A methionine sat in the middle of this site on bacteriohemerythrin, offering a greasy side chain beside a phenylalanine, on a helical surface otherwise rich in glutamates and glutamines. Across it lay a minibinder of 64 residues in two helices. Every structure and outcome that follows came from computer models, and none was checked by experiment.

The target: MTLLTWSHECIVGVQAMDDQHGILMDTLNELRVMLLHGGDRQCISLQLEHLIEFTQMHFQSEEQLLQREGFPGFEEHRTAHMHLLAKLYSALEQVNHDEALHFPSLLAFLPSWYMEHVEQLDQPYGVWLNDRGVF

The starting binder, our first reference: MSIEEKRRLYRAAFKVAMELLDEVDEKFSSDDDPSDRESRRRYYAAQRAIFRGMEGFRRRVLAL

The two are predicted to dock like this:
Amino acid sequence: MTLLTWSHECIVGVQAMDDQHGILMDTLNELRVMLLHGGDRQCISLQLEHLIEFTQMHFQSEEQLLQREGFPGFEEHRTAHMHLLAKLYSALEQVNHDEALHFPSLLAFLPSWYMEHVEQLDQPYGVWLNDRGVF
Amino acid sequence: MSIEEKRRLYRAAFKVAMELLDEVDEKFSSDDDPSDRESRRRYYAAQRAIFRGMEGFRRRVLAL
Repeated sequence: MTLLTWSHECIVGVQAMDDQHGILMDTLNELRVMLLHGGDRQCISLQLEHLIEFTQMHFQSEEQLLQREGFPGFEEHRTAHMHLLAKLYSALEQVNHDEALHFPSLLAFLPSWYMEHVEQLDQPYGVWLNDRGVF
Repeated sequence: MSIEEKRRLYRAAFKVAMELLDEVDEKFSSDDDPSDRESRRRYYAAQRAIFRGMEGFRRRVLAL
């Protein structure tokens, strides 16, 4: 398993958001390490819940920034956040209630969900904000 | 401390953190010009403190 690292493709260009994305990446890596070492259902569930809760904190602060600054794509971005959170909660429910579930297979998609969101949705707002003097 | 007790404590802290993020946002929308560079720095510093506080609580106090 390869630990997640930042690349130019993952940097948004707004310091506060880049800092929070770094913490998200660290949290994701902790979960991936736990899966590699065969953590039990309760530990995986707790760590996944922590990831989801931190993601909610991050999305709230990001949406507040985008709304305050008047980013034109705010509504699309908020909708994407809602969809990502729904997928995360669905994964948590499966971990908690599906006794036959193979955790590594289910959770292998988590990094791609976050990386695609940052690359496709976050980086455009970073360009827009940087053009207006927000870093 | 049991895993379930750690879970309850973390959830309580998470709710407080979410409320504080709202209060920081309200404070800056009512008291400061969001385009002011110094006001922006104070806003980001407050946010960072909340996020770092939650991370420290999780990692160092709860050992999660």

## Variant 1

L21A/P34L was predicted to bind far worse. Binder Leu21 had rested on that central methionine, the target's Met57, and alanine fell short of it. Leu34, in the binder's loop, gained contact with target Arg68. Lost hydrophobic packing was a plausible cause, though removing a loop proline may also have mattered.

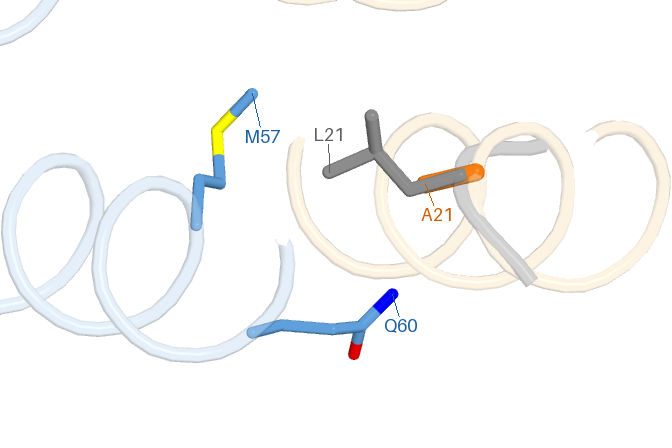
L21A near target Met57 and Gln60, with the old side chain gray, the new one orange and target residues blue. In every panel, a dashed line is a polar contact in that particular model; only those that persist from model to model count as bonds in the text.

## Variant 2

D22L/F51H also gave far worse predicted binding, with no reliable placement of the binder. Its Phe51 had nestled among target Gln20, Phe54, Met57, His58 and Ser61, while its Asp22 had hydrogen-bonded to target Gln60 and Gln64. The more polar histidine probably suited that partly greasy pocket poorly.

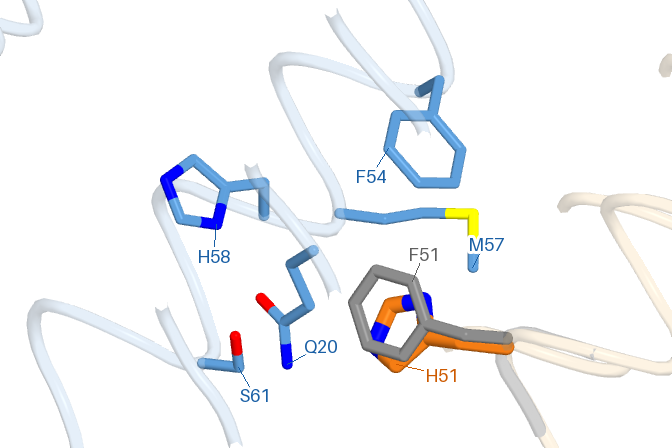
F51H overlaid on the reference pose, among target Gln20, Phe54, Met57, His58 and Ser61.

## Variant 3

With R7W/R48H, modelled binding was far worse. Binder Trp7 still touched target Leu46 but lacked arginine's salt bridge to Glu49. Binder His48 gained hydrogen bonds to target Asp19 and Gln20, while binder Arg59 lost its bridge to target Glu30. Either mutation could have been responsible.

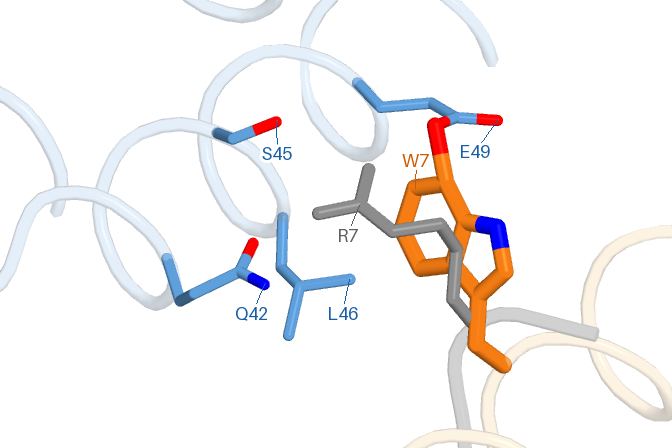
R7W beside target Leu46 and Glu49.

## Variant 4

R7L/L64M was predicted to bind about as well as the reference. Binder Leu7 lay against target Leu46 and Glu49 without a salt bridge, and the binder's last residue let go of target Leu46 and His50. Neither loss seemed important.

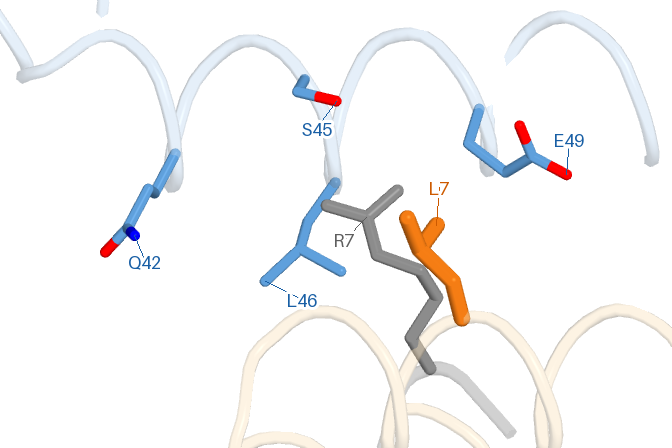
R7L beside target Leu46 and Glu49.

## Variant 5

R7D/L21I left predicted binding essentially unchanged. Binder Asp7 put a negative charge near target Glu49, normally unfavorable, while binder Ile21 kept target Met57 and added Gln60 and Ser61. Perhaps the extra packing compensated, or charge at position 7 mattered little.

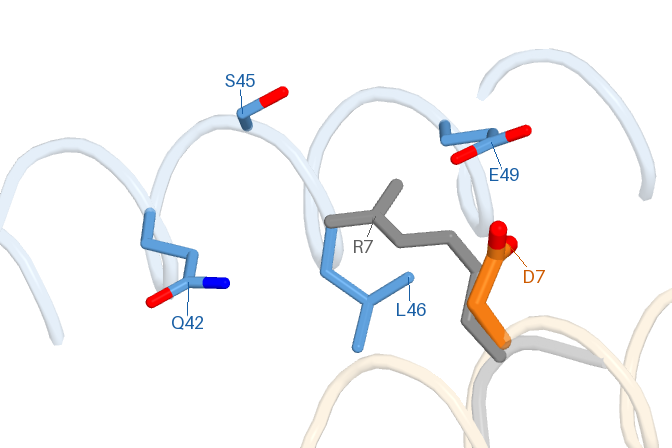
R7D near target Leu46 and Glu49.

## Variant 6

F14M/R58K was expected to bind far worse. Binder Phe14 had covered target Glu53, Gln56 and Met57; methionine missed Gln56, and binder Met18 slipped off Met57. Binder Lys58 kept arginine's contacts with target Glu30 and His50, so suspicion fell on the missing aromatic ring.

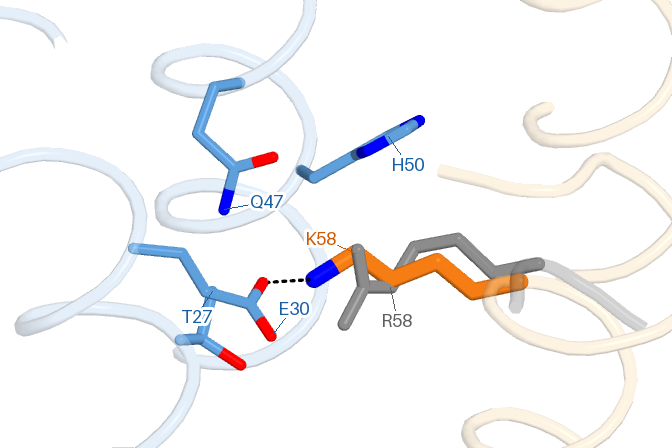
R58K beside target Glu30 and His50.

## Variant 7

R11L/D22K made little difference to predicted binding. The binder gave up Arg11's salt bridge to target Glu49 and Asp22's hydrogen bonds to target Gln60 and Gln64. Such polar links compete with water, which may explain why they were dispensable.

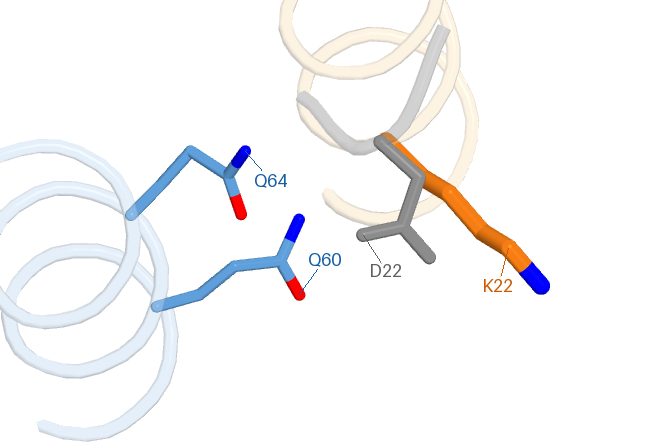
D22K near target Gln60 and Gln64.

## Variant 8

For D22E/Q47Y, the prediction was far worse binding. Binder Glu22 held no lasting contact, and binder Tyr47 pressed on target Ser61, which glutamine had only grazed. Since the previous variant had tolerated losing Asp22's bonds, crowding by tyrosine was the likelier problem.

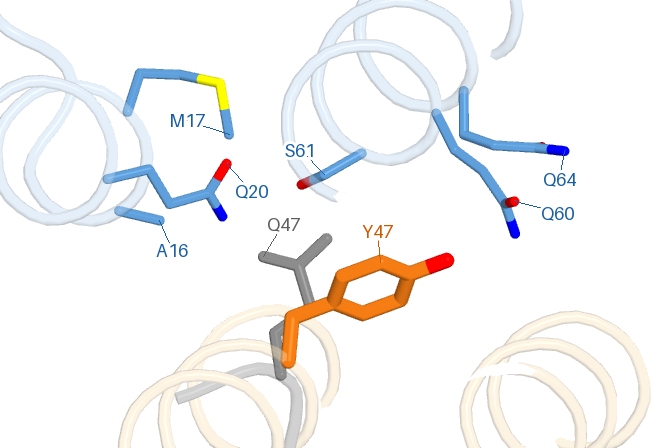
Q47Y near target Ala16, Gln20 and Ser61.

## Variant 9

F14E/F51L was predicted to bind far worse, and no dependable complex emerged. Both binder phenylalanines had touched target Met57. Exchanging one for a charge and the other for a smaller side chain presumably undermined the hydrophobic center.

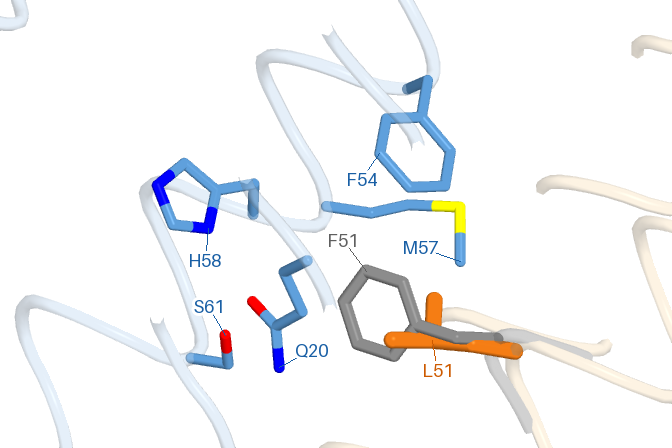
F51L overlaid on the reference pose, near target Phe54, Met57 and His58.

## Variant 10

E55Q/R58F was predicted to bind better. Binder Glu55 had sat near the like charge of target Glu30; neutral glutamine hydrogen-bonded to target Asp26 and touched Phe54. Binder Phe58 gave up arginine's bridge to Glu30 but lay against target Leu46, Gln47 and His50. Relieved repulsion, broader packing or both could have helped. This variant became the reference.

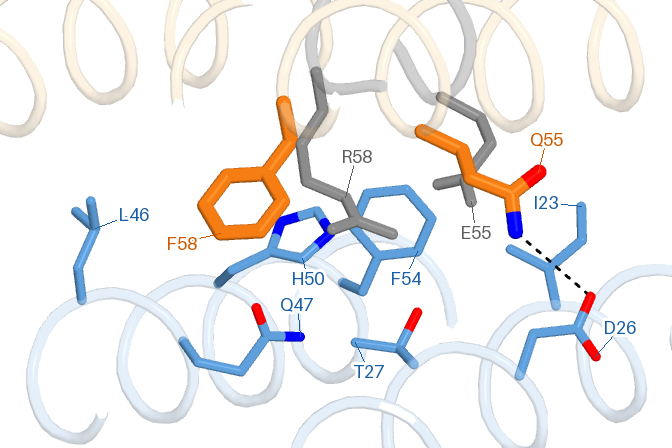
E55Q/R58F with target Asp26, Leu46, Gln47, His50 and Phe54.

## Variant 11

D25L/F28E roughly matched the new reference in modelled binding. The salt bridge to target Arg68 passed from binder position 25 to Glu28, while binder Leu25 settled against target Gln60, Ser61 and Gln64. Some central contacts disappeared, so gains and losses may have cancelled.

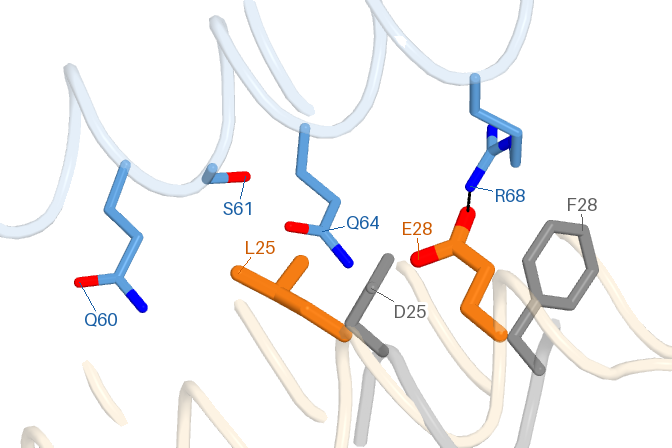
D25L/F28E beside target Gln60, Ser61, Gln64 and Arg68.

## Variant 12

Predicted binding was worse with I3L/A17V. Binder Leu3 kept target Gln42 and added Cys43, binder Val17 still met target Met57, and binder Phe58 left target Leu46. These contacts offered no clear explanation, though valine is bulkier than alanine and less comfortable in a helix.

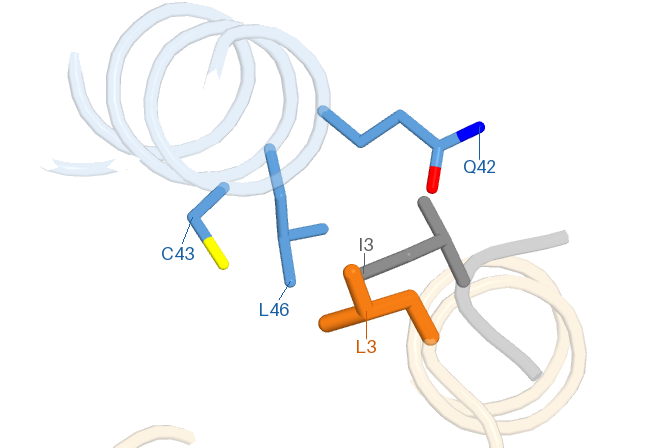
I3L near target Gln42, Cys43 and Leu46.

## Variant 13

R7W/L62F was expected to bind worse. Binder Trp7 lost the salt bridge to target Glu49 and a hydrogen bond to Ser45, and both new rings leaned on target Leu46. Leucine and aspartate had been tolerated at position 7, so bulk seemed a likelier cause than lost charge.

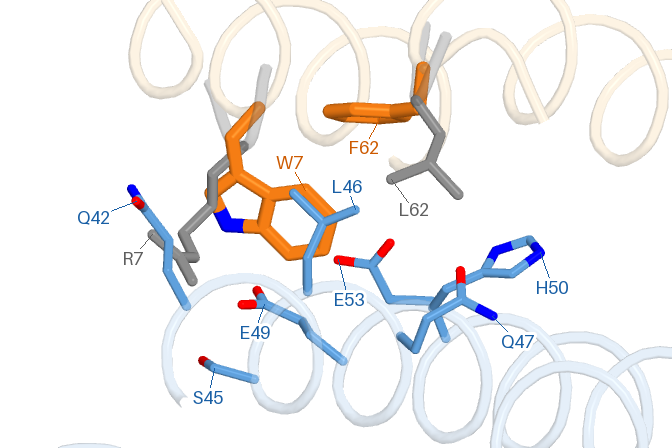
R7W/L62F around target Ser45, Leu46 and Glu49.

## Variant 14

I3L/F58L produced no clear change in predicted binding. Binder Leu58 kept target His50 and exchanged Leu46 and Gln47 for Phe54, suggesting that a ring was optional here. Binder Leu3 stayed on target Gln42, and its acceptance pointed toward A17V as the liability in variant 12.

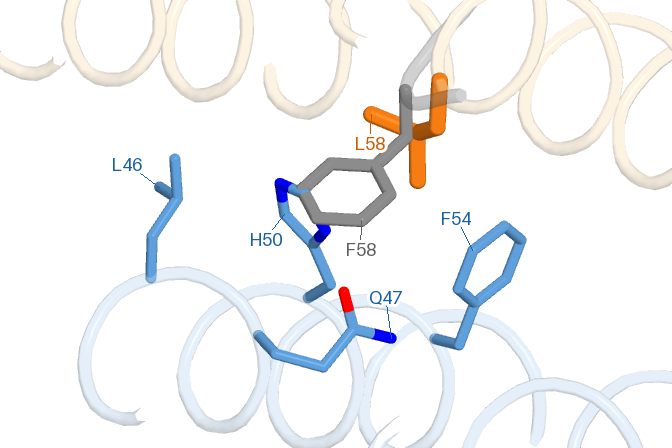
F58L among target Leu46, Gln47, His50 and Phe54.

## Variant 15

D22N/M54L was computed to bind much like the reference. Binder Leu54 preserved methionine's packing against target Phe54 and Met57, apparently an adequate hydrophobic substitute. Binder Asn22 retained the hydrogen bond to target Gln60 but dropped the one to Gln64.

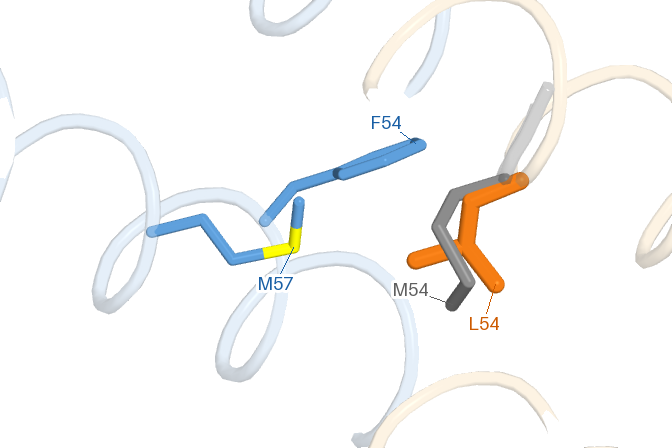
M54L beside target Phe54 and Met57.

## Variant 16

With M18I/R48A, predicted binding held steady. Binder Ile18 lost target Gln56 but still covered Met57 and Gln60. Binder Ala48 could not replace arginine's salt bridge to target Asp19, another charge pair that seemed expendable.

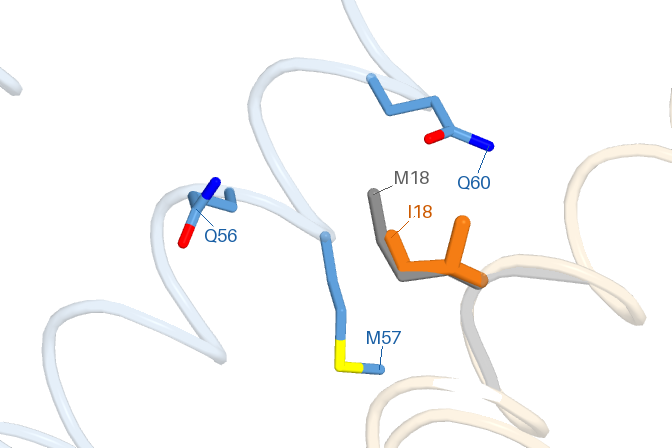
M18I near target Gln56, Met57 and Gln60.

## Variant 17

A17Y/F28E was predicted to bind worse. Binder Tyr17 remained on target Met57 and binder Glu28 paired with target Arg68, but hydrogen bonds to target Gln60 and Gln64 were lost. F28E had been tolerated in variant 11, so position 17 probably lacked room for a large ring.

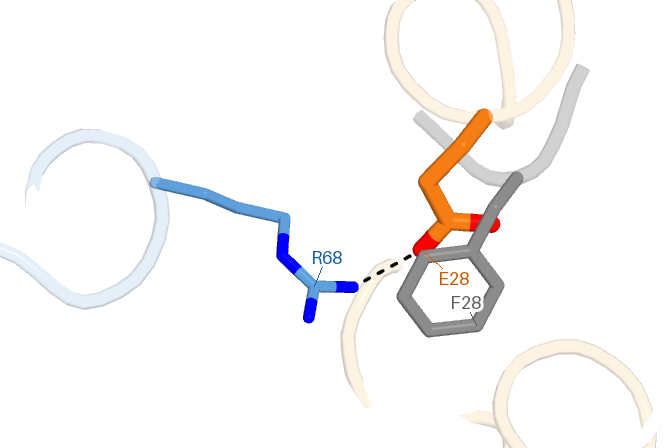
F28E beside target Arg68.

## Variant 18

Y43K/Q55R came out about level in predicted binding. Binder Lys43 abandoned tyrosine's hydrogen bond and packing with target Arg68, while binder Arg55 formed a salt bridge to target Glu30. A positive charge suited that acidic patch, yet the pair brought no net benefit.

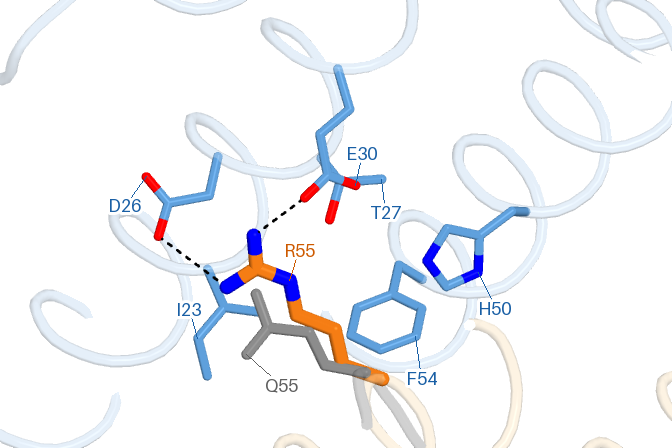
Q55R near target Asp26, Glu30 and Phe54.

## Variant 19

For Y10F/D25A, predicted binding was better. Binder Tyr10 had hydrogen-bonded to target His50 and touched Glu53; without its hydroxyl, the ring lay on hydrophobic Leu46 instead. Binder Ala25 kept target Gln64 but lost the bridge to Arg68, while binder Arg40 regained one to target Glu69. Better matched packing or alanine's preference for helices might have contributed. Both mutations were kept.

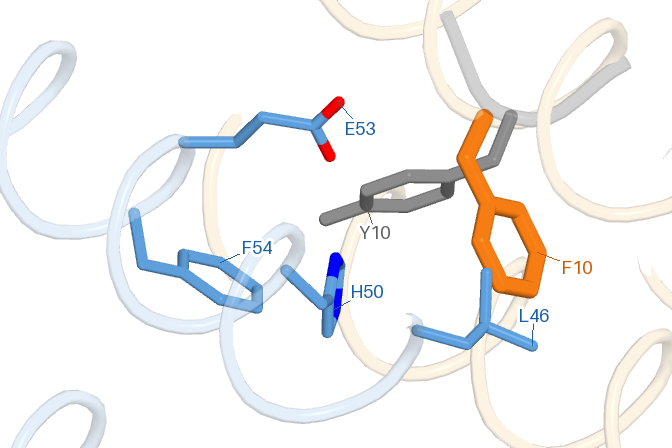
Y10F among target Leu46, His50, Glu53 and Phe54.

## The resulting design

The best design overall combined Y10F/D25A/E55Q/R58F and was predicted to bind better than the start, with a confidently modelled interface.

Its sequence: MSIEEKRRLFRAAFKVAMELLDEVAEKFSSDDDPSDRESRRRYYAAQRAIFRGMQGFFRRVLAL

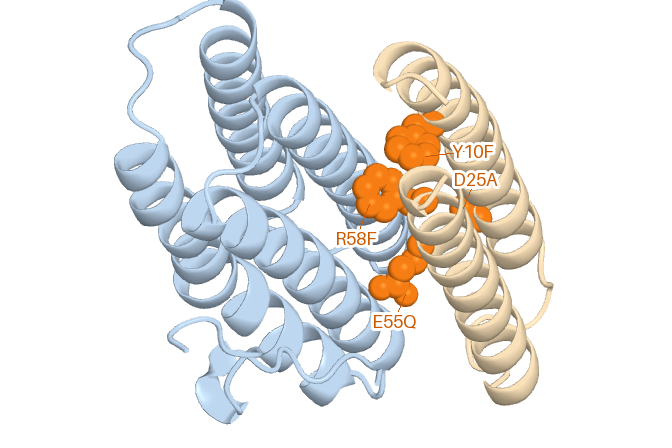
The final complex, with the target pale blue, the binder pale orange and the side chains of Y10F/D25A/E55Q/R58F as orange spheres.

So what did this target want? Mutations always came in pairs, so lessons about single positions remained inferences. The predictions favored a hydrophobic cluster around target Met57: phenylalanines at binder positions 14 and 51, medium-sized nonpolar side chains at 18, 21 and 54, and a small alanine at 17. Toward target Leu46 and His50, they favored binder Phe10, alongside Ala25 farther down the helix, and phenylalanine or leucine at 58. Facing target Asp26 and Glu30, binder position 55 did well as glutamine or arginine.

Individual salt bridges from binder positions 7, 11, 25 and 48 appeared negotiable. What the predictions argued against was an acid at binder position 55, extra bulk at 17 or 47, tryptophan at 7, and above all smaller or more polar replacements for the binder's Phe14, Leu21 and Phe51.